Mutating an antibody Fv against a Clp R domain-containing protein

The target, a Clp R domain-containing protein from Moraxellaceae, or possibly one domain of it: MLSRHLEVSLRLAMTLARQKSHEYLTVEHLLLALLENTHAANTLTACNANISALRTELEAYINKHTPTVDADTDQSPQPTQSFDRILQRAIFHVQSIGGGRLVEGSDILVSMFSEHDTYAVYLLKNKVLAVLS

The starting antibody Fv: VH: DVQLQESGPSLVKPSQTLSLTCSVTGDALRYLPWSWIRKFPGNRLEYMGYVDHRGRTFYNPSLKSRISITRDTSKNQYYLDLNSVTTEDTATYYCANDQGDYWGQGTLVTVSA VL: DIVLTQSPATLSVTPGNSVSLSCRASQSVGNDLHWYQQKSHESPRLLIKFANQLESGIPSRFSGSGSGTDFTLSINSVETEDFGMYFCQQSYTQLTTFGGGTKLEIK

The predicted pose of the binder on its target:
């Protein structure tokens, strides 16, 4: 279903959220993790994205604007509805193509653009698509 | 192309509530955190707080009991309410996105009897 | 609260000369330090983001350096349009704070 590289990226996103005691596993955590995924990073680089600048912006936003829980609490970060929709949309799309193809990081990146009310998509539009014009 | 404009009264009496509106072009309120900053006479800048794209807020602890920042995404506006003002609240008030890319022109509010 | 101390408070310079403005944080802010210009009766204008990233549309004579607690804004060959107030700002914590400013004025 999911490629091994994408599974690693999803675990990295969870690790990033857990290390900071974040209440939520967000679309921004997902995008930050995908910057380390070869399929997603190659797609962004092909669009002339500055990966280093994206990472800096994402890290600063995540650290300042993601709610935290007490360090005493042993609660896992909860995926947001946007996070879940992105994953499910990408799975459905790849399955509709057929042929047993696995979901890759680039499929998640494409699916992410449908979540219009996220800082992640704002960054992609302003740091990636604006360059193309 | 995001543009911001503050609106509200320029004169407020002590003990009243100072209420300001920031109008934001486009739909940027839905995905950026938005803040209020004020500049006192003497060029001191003070961060007042933000409201994010989910309606979550953070307030400067020095203002916590008096401040409310709210938004209305259907109107592309967010608001500052500052209760129980004194003459020490006289300042130029700015709306801005929290990352500092977009600023309104500023509105001077004088608190005077 | 993270206190940002800017020095000097006022800097007089002849156009064409270069200057450096200092911002020191009371504790480490990593690279979450930004520089603004504000001229009379105008809004702050973001010049430098994350210590050293020049914002689009800002002249290349502006540059930033530093990390942690000590930061510098440099203006190579000051032009008459550069006179005004300069503020540093940290965004490392939810409570953003600003420096007291440096006034850049004609000598």
């Amino acid at each position: 279903m999911l490629s091994r590289h994408l599974e690693v990226s999803l675990r990295l996103a969870m690790t990033l959220a857990r290390q900071k005691s974040h209440e939520y596993l967000t679309v921004e955590h997902l995008l930050l993790a995908l910057l380390e995924n070869t399929h997603a990073a190659n797609t962004l680089t092909a669009c002339n994205a500055n990966i280093s600048a994206l990472r800096t912006e994402l890290e600063a936003y995540i650290n300042k604007h993601t709610p935290t829980v007490d360090a005493d609490t042993d609660q896992s970060p909860q995926p947001t509805q946007s996070f879940d929709r992105i994953l499910q949309r990408a799975i459905f799309h790849v399955q509709s193509i057929g042929g047993g193809r696995l979901v890759e990081g680039s499929d998640i990146l494409v699916s992410m653009f449908s979540e219009h009310d996220t800082y992640a998509v704002y960054l992609l539009k302003n740091k990636v698509l604006a360059v193309l014009s | 192309d995001v543009q911001l404009q503050e609106s509200g009264p320029s004169l407020v009496k002590p003990s009243q509530t100072l209420s300001l509106t920031c109008s934001v072009t486009g739909d940027a309120l839905r995905y950026l955190p938005w803040s209020w900053i004020r500049k006192f006479p003497g060029n001191r800048l003070e961060y007042m707080g933000y409201v994010d794209h989910r309606g979550r807020t953070f307030y400067n602890p020095s203002l916590k009991s008096r401040i409310s920042i709210t938004r209305d995404t259907s109107k592309n506006q967010y608001y500052l309410d500052l209760n129980s003002v004194t003459t020490e609240d006289t300042a130029t008030y700015y709306c801005a996105n929290d990352q500092g890319d977009y600023w309104g022109q500023g509105t001077l509010v004088t608190v005077s009897a | 609260d993270i206190v940002l101390t800017q020095s000097p408070a006022t800097l007089s310079v002849t156009p064409g000369n270069s200057v450096s403005l200092s911002c020191r944080a009371s504790q480490s802010v990593g690279n979450d330090l930004h520089w603004y210009q504000q001229k009379s009766h105008e809004s702050p204008r973001l010049l430098i983001k994350f210590a050293n990233q020049l914002e689009s549309g800002i002249p290349s004579r502006f540059s930033g350096s530093g990390s942690g607690t000590d930061f510098t804004l440099s203006i190579n060959s000051v032009e008459t349009e550069d006179f005004g107030m300069y503020f540093c700002q940290q965004s490392y914590t939810q409570l953003t704070t600003f420096g007291g400013g440096t006034k850049l004025e004609i000598k």

The site has two parts. One runs along a target helix through E57, Y61, K64 and H65. The other includes the target loop at H116 to T118 and helical Y119, Y122 and K127. Binder residues are marked heavy or light, and numbering is sequential along each chain. The structures and binding effects here, however reasonable they look, are computed rather than measured.

Each mutant is compared with the parent sequence, meaning the best design so far.

Problem. Heavy D101 only grazes target Y122, and light D32 only grazes target A60. What does heavy D101E with light D32V do?

Solution. Predicted affinity rises, and both mutations enter the parent sequence. Heavy E101 forms a salt bridge with target K127 and a hydrogen bond to Y122, despite lying near the negative E57. Light V32 makes no lasting contact, and light K49 now sits near the like charge of target K127. Glutamate's extra reach plausibly helps, though neither mutation is tested alone.

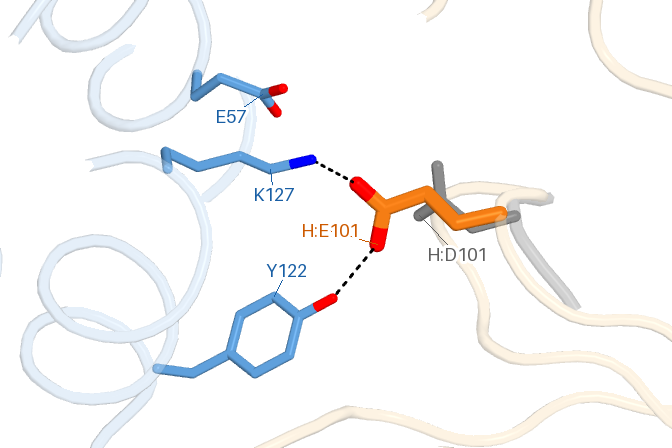
Heavy D101E with target E57, Y122 and K127, showing the old side chain in gray, the new in orange and target residues in blue. Each close-up shows one of several predicted models, with close polar atoms joined by dashes; the text follows the consensus of the predictions, so the two can differ.

Problem. Heavy Y31, in CDR-H1, lies against target H116, D117, V121 and Y122 and hydrogen-bonds to K125. Light Q53, in CDR-L2, brushes target A53 and T56. How does heavy Y31Q with light Q53R fare?

Solution. The pair is predicted to stabilize the complex and is carried forward. Heavy Q31 hydrogen-bonds to the backbone of target H116 and still touches Y122. Light R53 hydrogen-bonds to target S52 and T56 and rests on A53. These polar bonds may outweigh the lost tyrosine contacts and the loosening of heavy H53 from target D117.

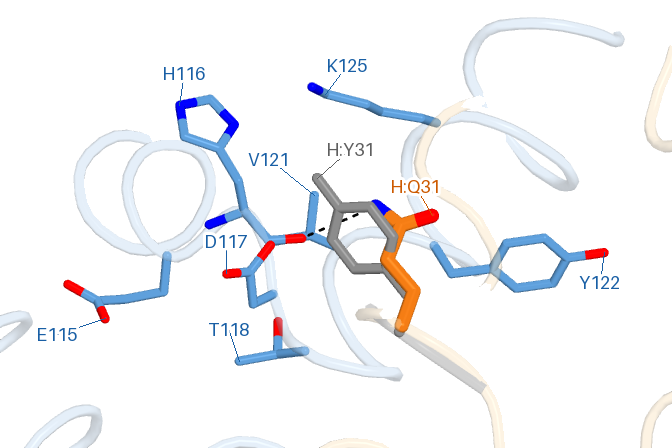
Heavy Y31Q among target H116, D117, V121, Y122 and K125.

Problem. Heavy R30 forms a salt bridge with target D117, while the backbone of light Y92 hydrogen-bonds to target N63. What follows from heavy R30S with light Y92W?

Solution. Predicted binding is reduced. Heavy S30 hydrogen-bonds to target D117, and light W92 keeps the backbone bond while leaning on target A60 and N63. Some packing appears elsewhere, but light R53 releases target S52. Giving up the charge pair is one likely cost.

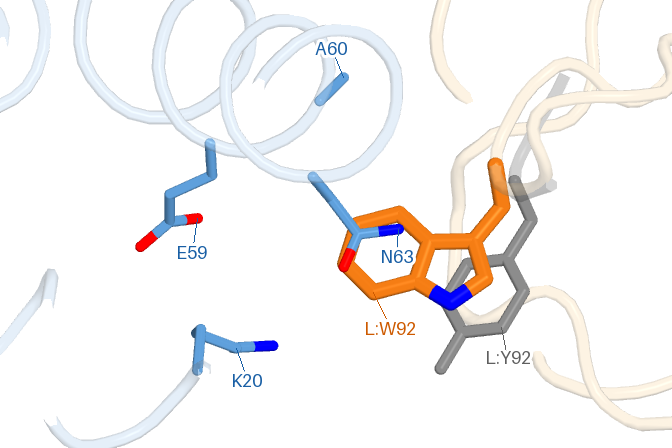
Light Y92W near target K20, E59, A60 and N63.

Problem. Heavy P33 sits against target Y61 and H65. Heavy D98, in CDR-H3, forms a salt bridge with target K64 and a hydrogen bond to H65. What about heavy P33V/D98Q?

Solution. Predicted affinity falls sharply. No reliable binding arrangement emerges, so new contacts cannot be read. Glutamine lacks aspartate's charge and valine lacks proline's rigid ring, and either loss could matter.

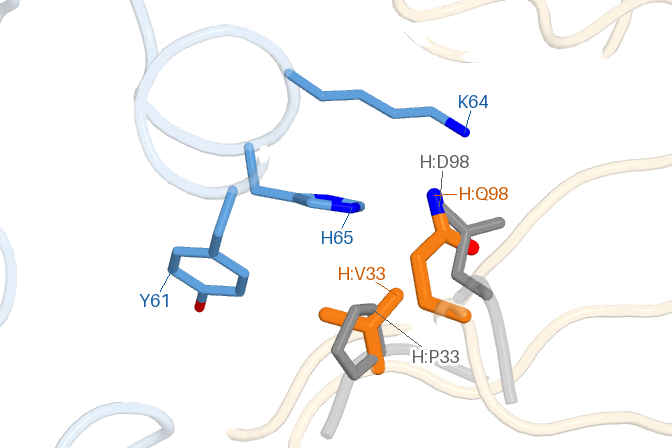
Heavy P33V/D98Q overlaid on the parent pose, with target Y61, K64 and H65.

Problem. Heavy E101 engages target Y122 and K127, and light F50 covers target T56, E57 and A60. What happens with heavy E101H and light F50L?

Solution. This mutant is predicted to destabilize the complex greatly. Heavy H101 hydrogen-bonds to target Y119 and Y122 but has no salt bridge, and light L50 misses target A60. Heavy Q31 loses its contacts and heavy Y102 its hydrogen bond, while light E55 approaches the like charge of target E57. New packing by heavy Q99 apparently cannot make up for all this.

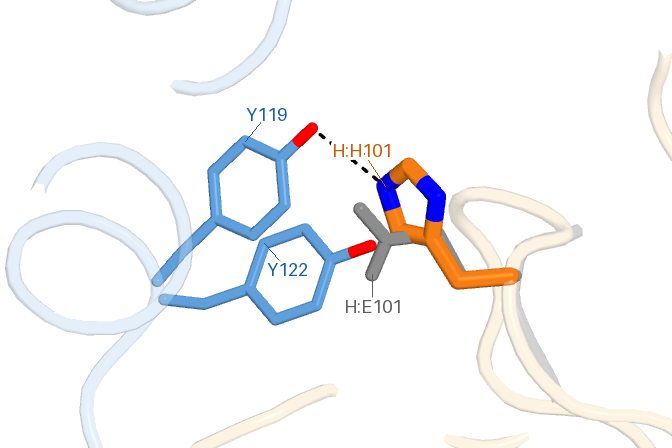
Heavy E101H with target Y119 and Y122, the parent overlaid on the mutant's pose.

Problem. Heavy L32 nestles against target Y119 and Y122. What is the effect of heavy L32F?

Solution. Predicted affinity falls. The phenylalanine touches the same tyrosines, and heavy Q99 gains contact with target Y119, so the contacts do not explain the loss. Perhaps a branched side chain fits here better than a larger, flat ring.

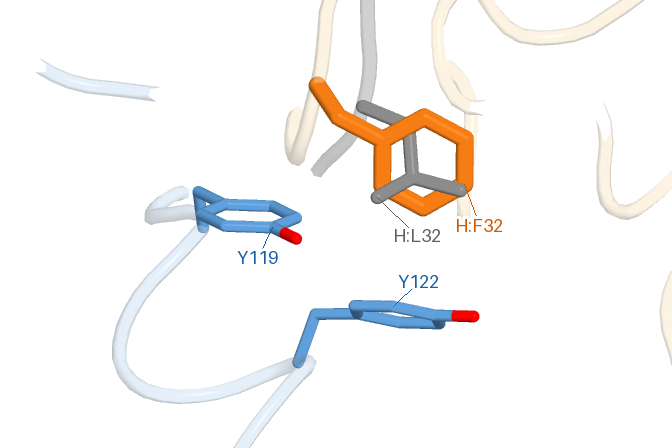
Heavy L32F beside target Y119 and Y122.

Problem. Light T93, in CDR-L3, scarcely reaches target K64. How does light T93W compare?

Solution. It reduces predicted binding. The tryptophan finds no steady partner on the target, so its bulk seems to buy nothing, although the source of the penalty is unclear.

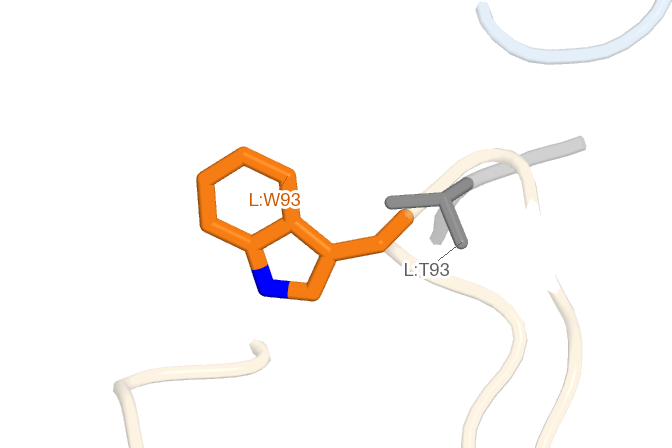
Light T93W, with no target residue near enough to draw.

Problem. Heavy Y50, in CDR-H2, rests against target H65. What does heavy Y50R do?

Solution. Predicted binding is much reduced, and the antibody cannot be placed with confidence. A reasonable inference is that the mutation removes useful aromatic packing and brings a positive charge too near target K64.

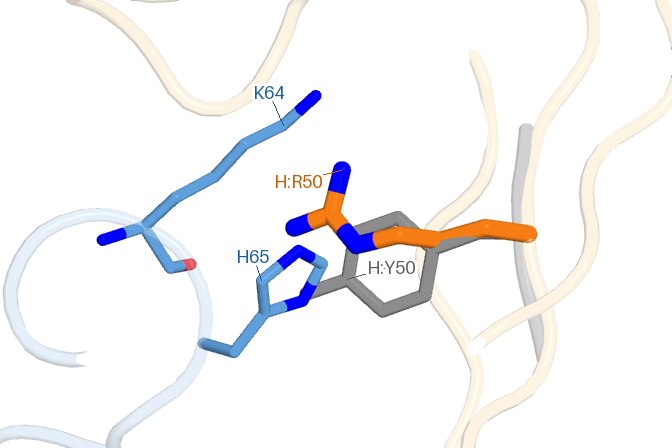
Heavy Y50R overlaid on the parent pose, with target K64 and H65.

Problem. Heavy H53 now only skims target Y61 and D117, and heavy R54 has no regular contact. What comes of heavy H53P/R54E?

Solution. Predicted binding is essentially unchanged, and the parent sequence stays. The proline skims the same residues, and the glutamate remains unengaged. This edge of CDR-H2 seems to tolerate even a charge reversal, probably because it does little at the interface.

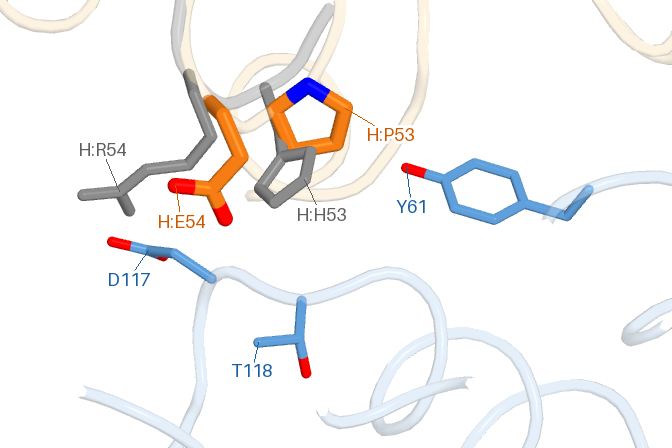
Heavy H53P/R54E with target Y61, D117 and T118.

Problem. Heavy D98 pairs with target K64, and heavy E101 with target K127. Where does heavy D98H/E101Y lead?

Solution. There is a large fall in predicted affinity, with no dependable pose to inspect. Both acidic partners of the target lysines are gone, a likely explanation, though their shares cannot be separated here.

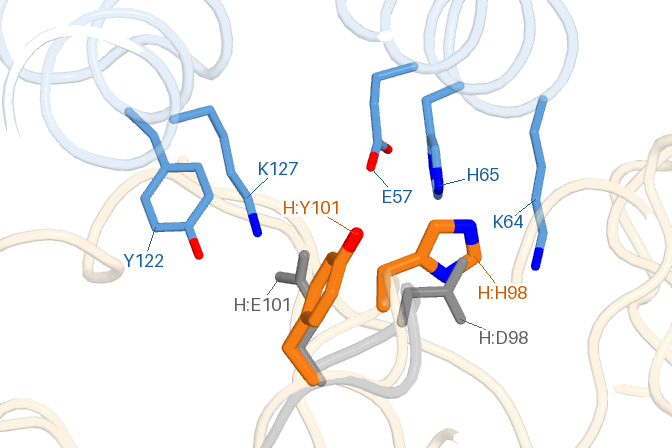
Heavy D98H/E101Y overlaid on the parent pose, with target E57, K64, H65, Y122 and K127.

Problem. Heavy Q31 bonds to the backbone of target H116, and heavy Y102 both touches and hydrogen-bonds to target Y122. How does heavy Q31V/Y102Q fare?

Solution. It is predicted to destabilize the complex. Heavy V31 lies against target D117, T118 and Y122, but its side chain cannot hydrogen-bond, and heavy Q102 disengages. Bonds from heavy E101 to target Y122 and from light R53 to target S52 also disappear. Nonpolar contact seems a poor exchange for this polar network.

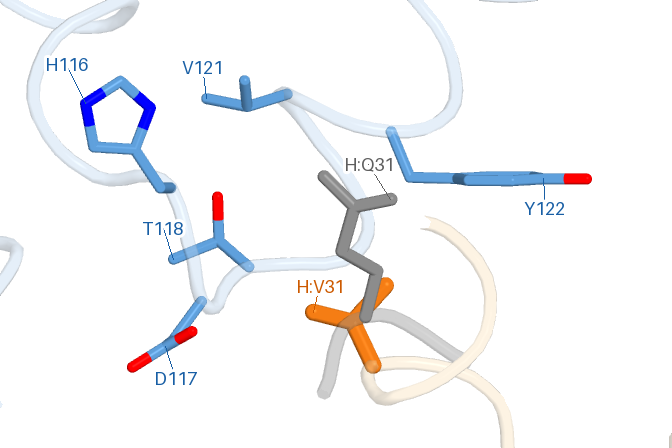
Heavy Q31V among target H116, D117, T118, V121 and Y122.

Problem. Heavy Y50 meets target H65, and heavy Y102 meets target Y122. What should we expect of heavy Y50R/Y102S?

Solution. Predicted affinity drops steeply, and the antibody shifts on the target. Heavy R50 touches target H65 and hydrogen-bonds to the backbone of K64, but sits near that lysine's positive charge. Heavy S102 makes no stable contact. Repulsion would fit both arginine mutants, and losing the second tyrosine may add to the cost.

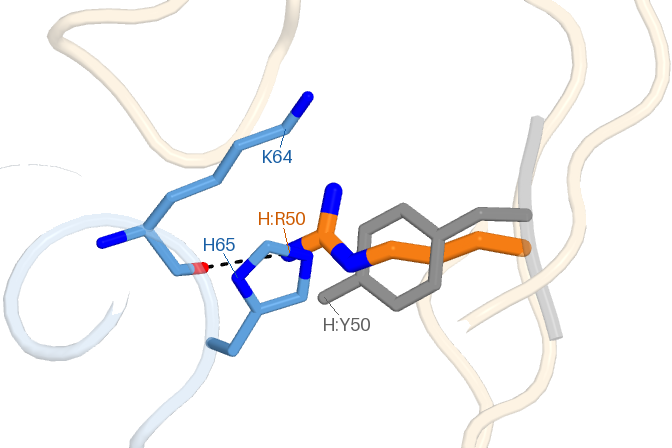
Heavy Y50R beside target K64 and H65.

Problem. Heavy L32 contacts target Y119 and Y122, while light T93 lies at the fringe of target K64. What does heavy L32F do together with light T93E?

Solution. Predicted binding is reduced. Heavy F32 keeps the same neighbours, light E93 forms no salt bridge with target K64, and light R53 loses its bond to target T56. The result resembles heavy L32F alone, suggesting that an acid merely near a lysine offers no rescue.

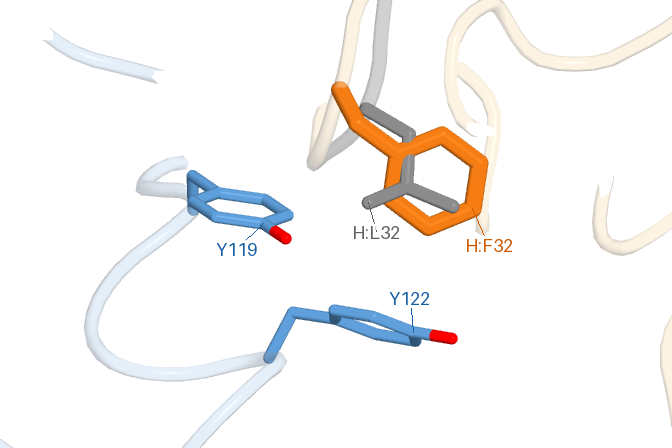
Heavy L32F in the double mutant, with target Y119 and Y122.

Problem. Heavy L29, in CDR-H1, has no steady contact with the target. What is the effect of heavy L29F?

Solution. Predicted binding is improved, and the mutation joins the parent sequence. Heavy F29 makes no steady contact either, but heavy A28 now meets target Y122, and heavy H53 bonds to the backbone of target D117. Meanwhile light R53 loses its bonds to target S52 and T56. The ring may act indirectly, by adjusting how its loop sits.

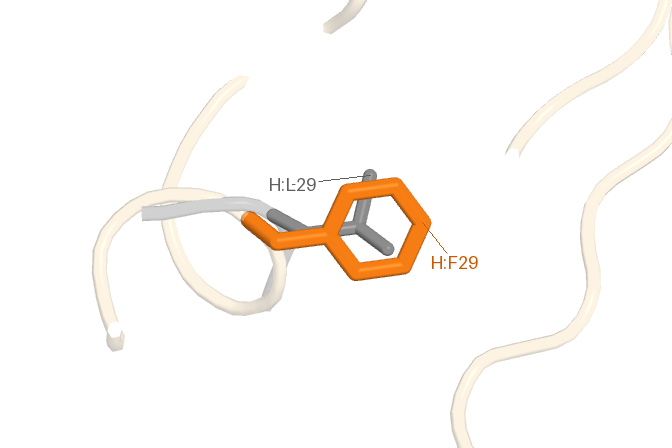
Heavy L29F, with no target residue within drawing range.

Problem. Heavy D98 still engages target K64 and H65. What happens with heavy D98F?

Solution. The mutation is predicted to destabilize the complex severely, leaving no trustworthy pose. This time the position is tested alone. Every replacement tried here removes the negative charge, which supports the inference that a small acid suits this spot.

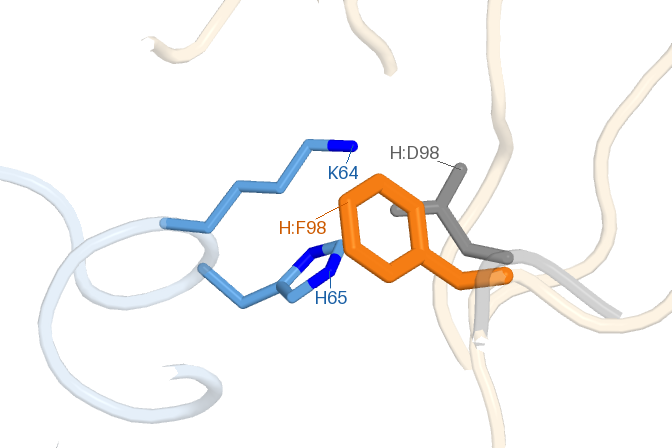
Heavy D98F overlaid on the parent pose, with target K64 and H65.

Problem. Light R53 now just rests on target A53, and light Y92 bonds through its backbone to target N63. What about light R53P/Y92W?

Solution. Predicted affinity holds about level, and neither mutation is kept. Light P53 loses touch with the target, while light W92 preserves the backbone bond, which needs no particular side chain. This tolerance hints that heavy R30S was the costlier half of the earlier pairing with light Y92W.

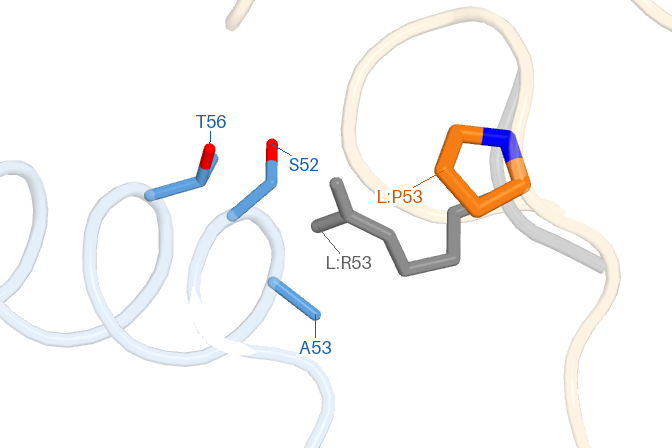
Light R53P near target S52, A53 and T56.

The best design carries heavy L29F/Y31Q/D101E and light D32V/Q53R. Its predicted binding is far better than the start's, and its interface is modelled with confidence.

Its sequence: VH: DVQLQESGPSLVKPSQTLSLTCSVTGDAFRQLPWSWIRKFPGNRLEYMGYVDHRGRTFYNPSLKSRISITRDTSKNQYYLDLNSVTTEDTATYYCANDQGEYWGQGTLVTVSA VL: DIVLTQSPATLSVTPGNSVSLSCRASQSVGNVLHWYQQKSHESPRLLIKFANRLESGIPSRFSGSGSGTDFTLSINSVETEDFGMYFCQQSYTQLTTFGGGTKLEIK

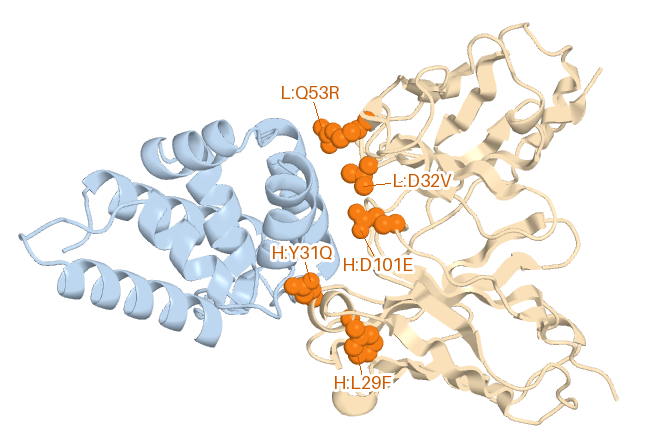
The final complex, with the target in pale blue, the binder in pale orange and side chains that differ from the start as orange spheres.

What, then, does this target want? The predictions favor acids facing its lysines: aspartate at heavy 98 for target K64 and H65, and glutamate at heavy 101 for target K127 and Y122. They also favor keeping heavy R30 opposite target D117. Along the target helix, the best design retains heavy P33, heavy Y50 and light F50 for packing. Around target Y122, it uses leucine at heavy 32 and the hydrogen-bonding heavy Q31 and Y102, with phenylalanine at heavy 29 as likely indirect support. Of these positions, only heavy 29, 32, 50 and 98 are tested singly.

The predictions argue against removing the acid at heavy 98, putting arginine at heavy 50 beside target K64, or adding aromatic bulk at heavy 32 or light 93. The most room for variation appears to lie at the margins, at heavy 53 and 54 and light 53 and 92.